Fitting a nanobody to a Gilliamella DUF551 protein

A surface built mostly from loops, with nonpolar and charged side chains lying close together, asks a binder to cover the greasy groups without leaving the polar ones stripped of water and short of a partner. The site on this target, a DUF551 domain-containing protein from Gilliamella, posed that problem with a mixture of proline, methionine, tryptophan, leucine, histidine and lysine. All structures and binding effects described here were computed rather than measured.

The target sequence was: MAKLNWRDASKELPAGADEDGLPVMCLTLLFYKGRPIFGKDWISSATKKWAHGDDTVKYWVYLSEIPLPEE

The starting nanobody was: QVKLEESGGGLVQAGGSLRLSCAASGSINSSFSMGWFRQAPGKEREFVADIELADGTTYYADSVKGRFTIYRDNYKNTVYLQMNSLKPEDTAVYYCNAFNLLRNTWYWGQGTQVTVSS

Modelled complex:
């Protein structure tokens, strides 16, 4: 069975850039009043912080780890 | 496939305003976000602002909140960056970008120079 490799943002953050220097998009998860809220974000290599969020992101996976639709 | 063309850069005195435009052509739809990064000489490219094409949600870097506003044209694939209260540290090449969530792909424009004189 396949499970996403959710990482704890308090313990580990994604790379700020890929091998071409581009931002690395992630699927993010946080909780607001007990409800999960999914988003997409990346770590800014310039600030070392989430570009959209700040310290509210709890969990993340690389977007590349999610099977995307093919043509 | 997606081409981005920036315009509106130039020289402005501190405290002044500029509006950047980014026209997108090609296969753009609601799975995209569009936005702006900037890069000053000797520095890393940094996020400025973006907008989700699906619902109009906007995000800003802390350094520009309250001074810059991103918005889109309801009739075409064009986004604008209104830059007010400009400071010398805003001097950079500003790059329009688009991100396609369904293909995990970034698209970039060629950049437009913004220079803020003190």
């Amino acid at each position: 069975m396949a499970k996403l490799n959710w990482r704890d943002a308090s313990k580990e953050l994604p790379a700020g850039a890929d091998e071409d220097g581009l931002p690395v998009m992630c699927l993010t998860l946080l909780f607001y009043k007990g409800r999960p809220i999914f988003g997409k974000d990346w770590i800014s290599s310039a600030t070392k912080k989430w570009a959209h969020g700040d310290d509210t992101v709890k969990y993340w996976v690389y977007l590349s780890e999610i099977p995307l639709p093919e043509e | 496939q997606v081409k981005l063309e920036e315009s509106g850069g130039g020289l402005v005195q501190a405290g002044g305003s500029l509006r950047l435009s980014c026209a997108a052509s090609g296969s753009i739809n609601s799975s995209f976000s569009m936005g702006w990064f900037r890069q000053a000489p000797g520095k890393e490219r940094e996020f400025v602002a973006d907008i989700e094409l699906a619902d109009g949600t906007t995000y800003y870097a802390d350094s520009v909140k309250g001074r810059f506003t991103i918005y889109r044209d309801n009739y075409k694939n064009t986004v604008y960056l209104q830059m007010n209260s400009l400071k010398p540290e805003d001097t950079a090449v500003y790059y329009c970008n688009a991100f396609n969530l369904l293909r995990n792909t970034w698209y970039w424009g060629q950049g437009t120079q913004v220079t803020v004189s003190s």

Residues are numbered sequentially along each chain, not by an antibody scheme. In the starting model, the binder's framework laid F37 against target P23 and W42, F47 against target W42, A51 and H52, and W108 against target L22 and P23. Framework E44 hydrogen-bonded to target S45 and the backbone of A46. In the binder's CDR2 loop, D50 and Y59 met target H52, and E52 paired with target K40. In CDR3, F99, L101 and N104 gathered around target L63, while W106 lay against target P23, M25 and W42. Each step was compared with the baseline, the best design up to that point, which at first was this nanobody.

In step 1, the binder carrying D50Y+Y59M+F99W was predicted to fall far short of the baseline. D50 had hydrogen-bonded to target H52, Y59 had rested against the same histidine, and F99 had covered target M25 and L63. The variant could not be placed reliably on the target, so its new contacts were unknown. Disturbing the histidine's partners or crowding the nonpolar patch with a larger ring could each have been responsible.

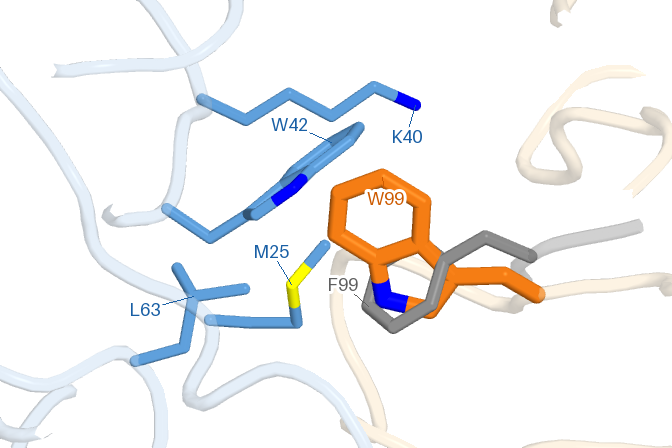
Binder mutation F99W is shown with the old side chain in gray, the new one in orange, and target M25, K40, W42 and L63 in blue. These views use one predicted model apiece and draw its polar contacts as dashes; the text follows the consensus of the predictions, so the two can differ.

When E52Y+F99I+R103V was introduced in step 2, predicted binding weakened sharply. Tyrosine lacked the charge with which E52 had formed a salt bridge to target K40, and isoleucine lacked the flat face that F99 had offered to target M25 and L63. R103 had only grazed target L68. No dependable complex emerged, and the three effects could not be separated.

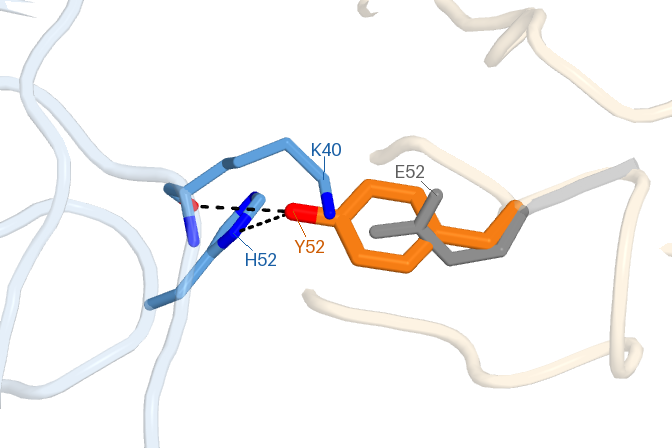
Binder mutation E52Y is shown beside target K40 and H52.

Against the target, the D50S+Y59E+N104G variant of step 3 was computed to perform far worse than the baseline. It shortened one partner of target H52, exchanged the other's ring for an acid, and removed the side chain with which N104 had touched target L63. Lost contact surface was a plausible cause, although the model offered no trustworthy arrangement to confirm it.

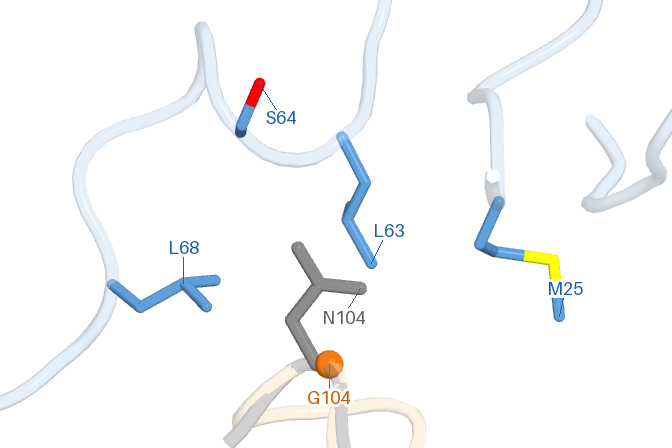
Binder mutation N104G is overlaid on the baseline pose near target M25, L63, S64 and L68.

After F99L alone in step 4, the binder was expected to bind much more loosely. Its position on the target also became uncertain. Leucine kept the site hydrophobic, so greasiness alone was apparently insufficient. The reach or flat shape of phenylalanine probably mattered for covering target M25 and L63.

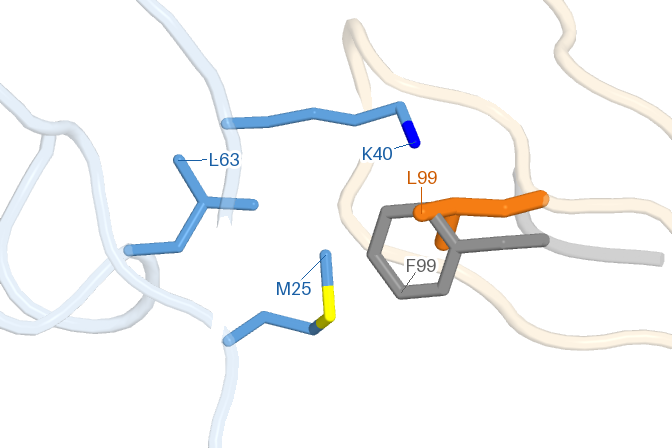
Binder mutation F99L is shown with target M25, K40 and L63.

Under E52Q+L102F+W106F in step 5, modelled affinity dropped steeply. W106 had both packed against target P23, M25 and W42 and hydrogen-bonded to the P23 backbone, a bond that a phenylalanine side chain could not make. Glutamine neutralized the partner of target K40, and F102 added bulk where leucine had brushed target L68. With no reliable structure, none of these could be singled out.

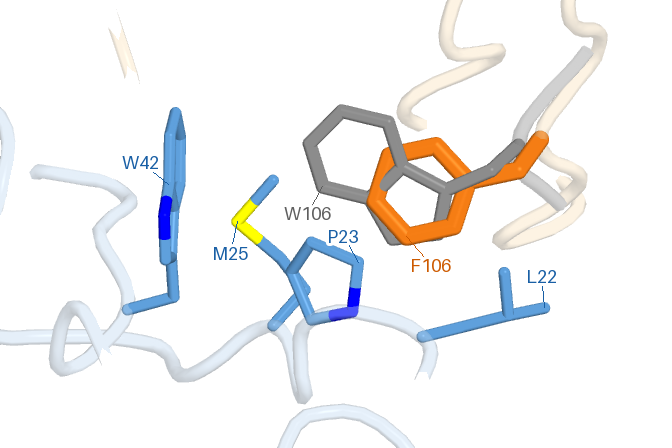
Binder mutation W106F is overlaid on the baseline pose with target L22, P23, M25 and W42.

In step 6, D50G was predicted to weaken binding greatly. Glycine removed the carboxylate that had hydrogen-bonded to target H52, and the binder no longer had a well-defined placement. This single mutation showed that the prediction depended on D50, probably through its pairing with the histidine, although a more flexible backbone might also have contributed.

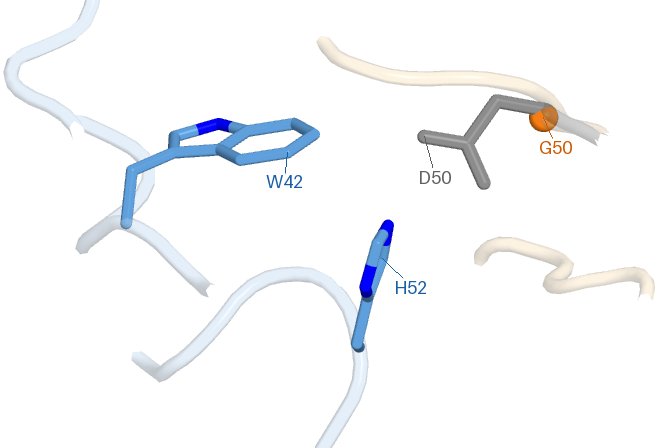
Binder mutation D50G is overlaid on the baseline pose beside target W42 and H52.

The binder carrying L102S in step 7 was predicted to underperform the baseline, clearly but less severely than the earlier variants. L102 had made only glancing contact with target L68, and the serine variant gave no dependable complex, so the contacts did not explain the loss. Leucine may have helped to shape CDR3.

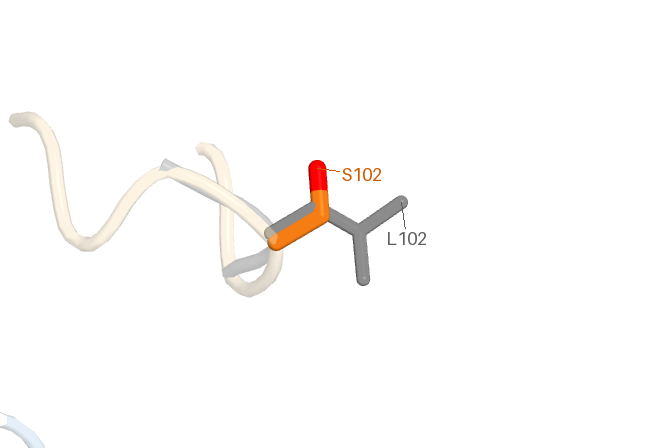
Binder mutation L102S is shown with no target residue close enough to be drawn.

When E52G+Y59K+L102R was introduced in step 8, computed binding became far weaker. The binder lost the acid facing target K40 and the ring against target H52, and it gained two positive side chains. That shift in charge might have been unwelcome near a lysine, but the new geometry was too uncertain to tell.

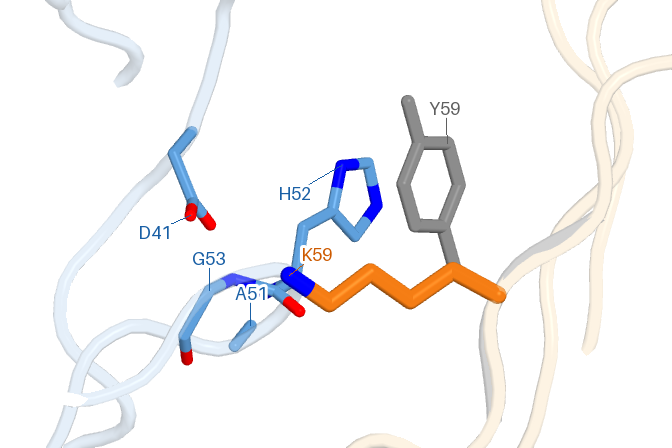
Binder mutation Y59K is overlaid on the baseline pose near target D41, A51, H52 and G53.

In step 9, the F99L+L101F+L102N variant performed far worse than the baseline in the prediction. F99 and L101 had both touched target L63, and their side chains were in effect swapped, while position 102 became polar. No convincing complex resulted. Because F99L had already been damaging alone, the lesson was that a ring two positions along did not rescue it in this combination.

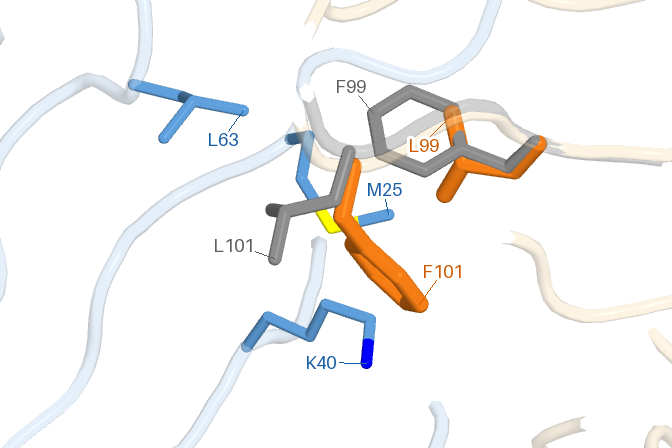
Binder mutations F99L+L101F are overlaid on the baseline pose with target M25, K40 and L63.

After Y59V in step 10, the binder was expected to hold the target much more loosely. Tyrosine had presented a broad ring to target H52, whereas the valine variant found no clear position. A short, branched side chain probably could not cover the histidine in the same way. Together with D50G, this suggested that the histidine needed both a polar partner and a packing partner.

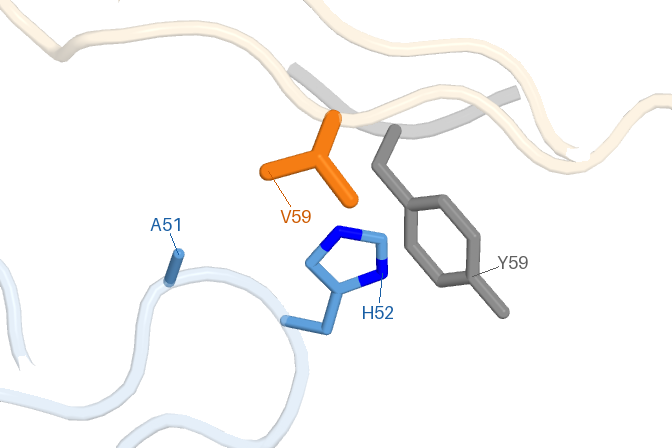
Binder mutation Y59V is shown beside target A51 and H52.

Under Y59F+L101F+W106L in step 11, predicted affinity fell a long way. Position 59, next to target H52, lost only a hydroxyl, and position 101 grew beside target L63. The most drastic chemical change was the removal of the W106 indole, which had spanned target P23, M25 and W42. It was a reasonable suspect, but it was not tested alone and the complex was poorly defined.

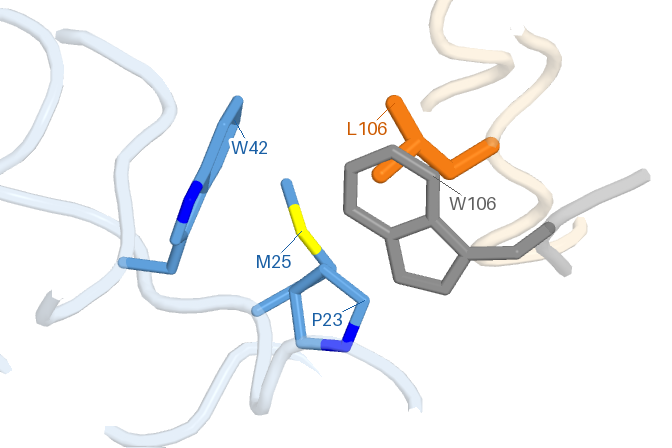
Binder mutation W106L is shown with target P23, M25 and W42.

In step 12, F99N+L101I+R103I was predicted to weaken binding severely. A small polar amide replaced the ring that had covered target M25 and L63, while isoleucines replaced L101, near target L63, and R103, at the fringe by target L68. New contacts could not be assigned. The result agreed with the earlier sensitivity of F99 but said little about either isoleucine, and the starting design remained the baseline.

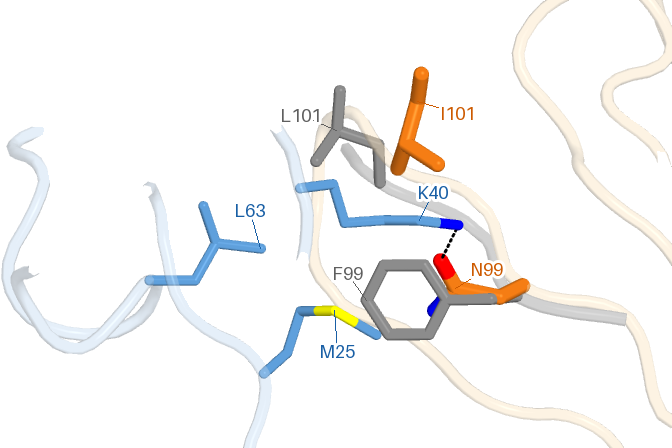
Binder mutations F99N+L101I are shown with target M25, K40 and L63.

The binder carrying L101I alone in step 13 was predicted to outperform the baseline. Leucine had leaned on target L63, whereas isoleucine lay against target K40, a residue whose long hydrocarbon stem can support nonpolar packing. Binder L102 also gained a contact with target P69. Moving the branch point nearer the backbone may have adjusted how CDR3 sat on the surface, a benefit that the accompanying mutations had masked in step 12. L101I was carried forward in the new baseline.

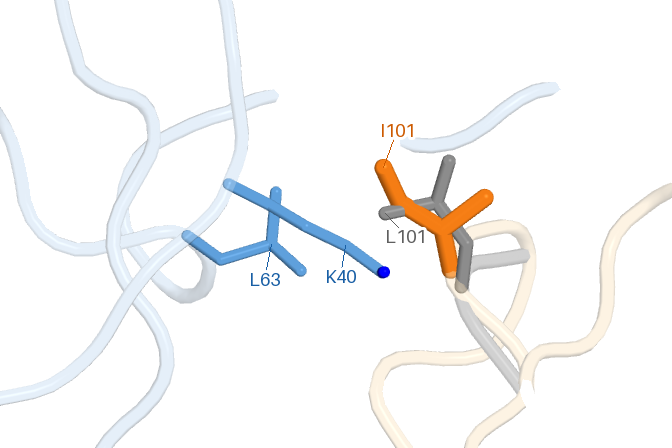
Binder mutation L101I is shown beside target K40 and L63.

When Y59T+F99Y+L102K was added in step 14, modelled binding weakened greatly. In the baseline, F99 touched target M25, K40 and L63, so tyrosine brought a hydroxyl to a largely nonpolar contact. Threonine removed the ring beside target H52, and lysine put a charge where leucine had met target P69. The variant had no reliable placement, and any of the three could have contributed.

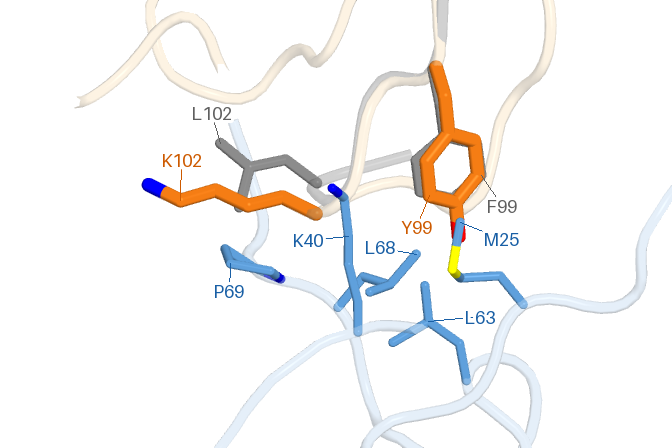
Binder mutations F99Y+L102K are overlaid on the baseline pose with target M25, K40, L63, L68 and P69.

Against the target, the N29D+T57I+N100A variant of step 15 was computed to perform better than the baseline. These positions lay in CDR1, CDR2 and CDR3 respectively, and none made steady contact with the target before or after mutation. Binder L102, however, gained packing against target E70. An indirect effect on loop shape was plausible, though it could not be credited to any one mutation. All three joined L101I in the baseline.

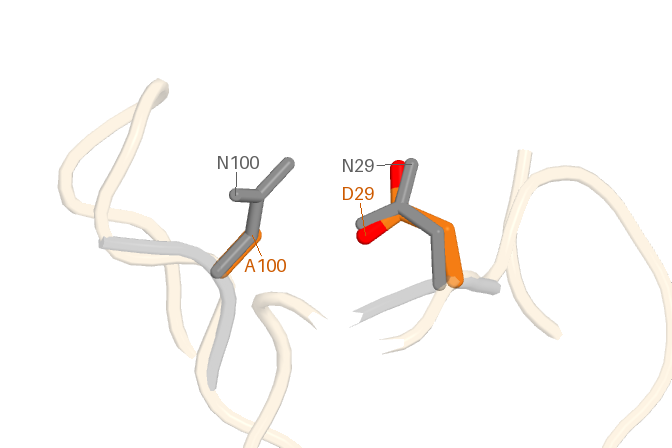
Binder mutations N29D+N100A are shown with no target residue close enough to be drawn.

After N104Y in step 16, the binder was expected to bind far more loosely. Asparagine had simply rested against target L63. Tyrosine hydrogen-bonded to the backbone of target L63 and I66 and packed against L63, S64 and L68. Meanwhile, binder I101 lost target K40, and binder L102 lost target P69 and E70. The larger ring seemed to win its local contacts by displacing its neighbours, undoing contacts that had accompanied the earlier gains, and it was not kept.

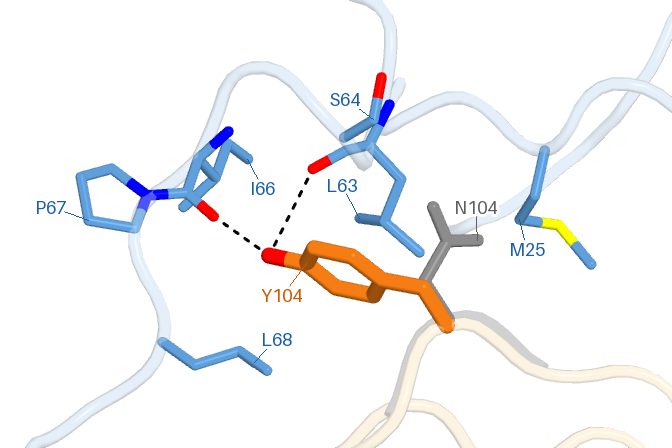
Binder mutation N104Y is shown among target M25, L63, S64, I66, P67 and L68.

Under F99M in step 17, predicted affinity moved sharply downward. Methionine was long and nonpolar, yet the variant did not settle into a clear complex. As with leucine, the likeliest reading was that an aliphatic chain could not replace a rigid ring against target M25, K40 and L63.

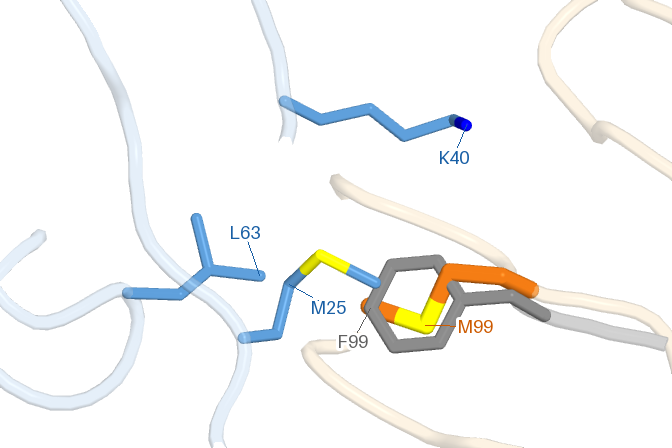
Binder mutation F99M is shown with target M25, K40 and L63.

In step 18, F99V+L102M+R103H was predicted to weaken binding by a wide margin. Valine removed the same ring, methionine replaced the leucine against target P69 and E70, and histidine altered a marginal contact with target L68. No dependable structure was obtained. The earlier single mutations pointed toward the loss of F99, without clearing the other two.

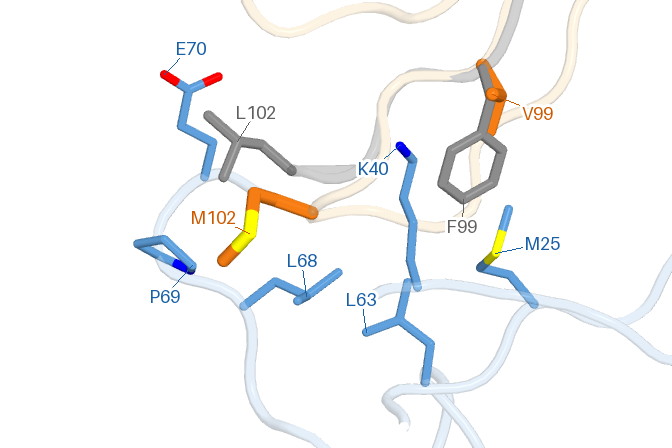
Binder mutations F99V+L102M are overlaid on the baseline pose with target M25, K40, L63, L68, P69 and E70.

The best design overall was therefore that of step 15, carrying N29D+T57I+N100A+L101I. It was predicted to bind far better than the starting nanobody, although its interface was modelled with only moderate confidence.

Its sequence was: QVKLEESGGGLVQAGGSLRLSCAASGSIDSSFSMGWFRQAPGKEREFVADIELADGITYYADSVKGRFTIYRDNYKNTVYLQMNSLKPEDTAVYYCNAFAILRNTWYWGQGTQVTVSS

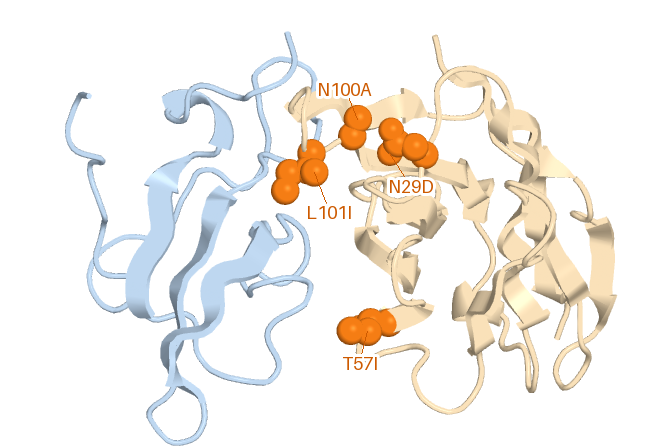
The final complex is shown with the target in pale blue, the binder in pale orange, and the side chains that differ from the start as orange spheres.

Taken together, the predictions favored a binder that met this target with aromatic rings and a few well-placed acids. Single mutations gave the clearest support for phenylalanine at binder position 99, against target M25, K40 and L63, and for aspartate at 50 and tyrosine at 59, both against target H52. Binder W106, over target P23, M25 and W42, and binder E52, paired with target K40, also appeared worth keeping, although they were changed only in combinations. Framework F37, F47 and W108 supplied further aromatic packing, and E44 a hydrogen bond to target S45, but none was varied. Binder D62 lay near the like-charged target D54, a possible liability that also went untested.

Within CDR3, the predictions preferred isoleucine at 101 against target K40, leucine at 102 against target P69 and E70, and the modest asparagine at 104 against target L63. Outside the contact surface, they favored binder D29, I57 and A100 as a group. They argued against replacing F99 even with another hydrophobic residue, trimming the partners of target H52, exchanging L102 for a small polar residue, or adding bulk at 104 that gained contacts at the expense of the rest of the loop.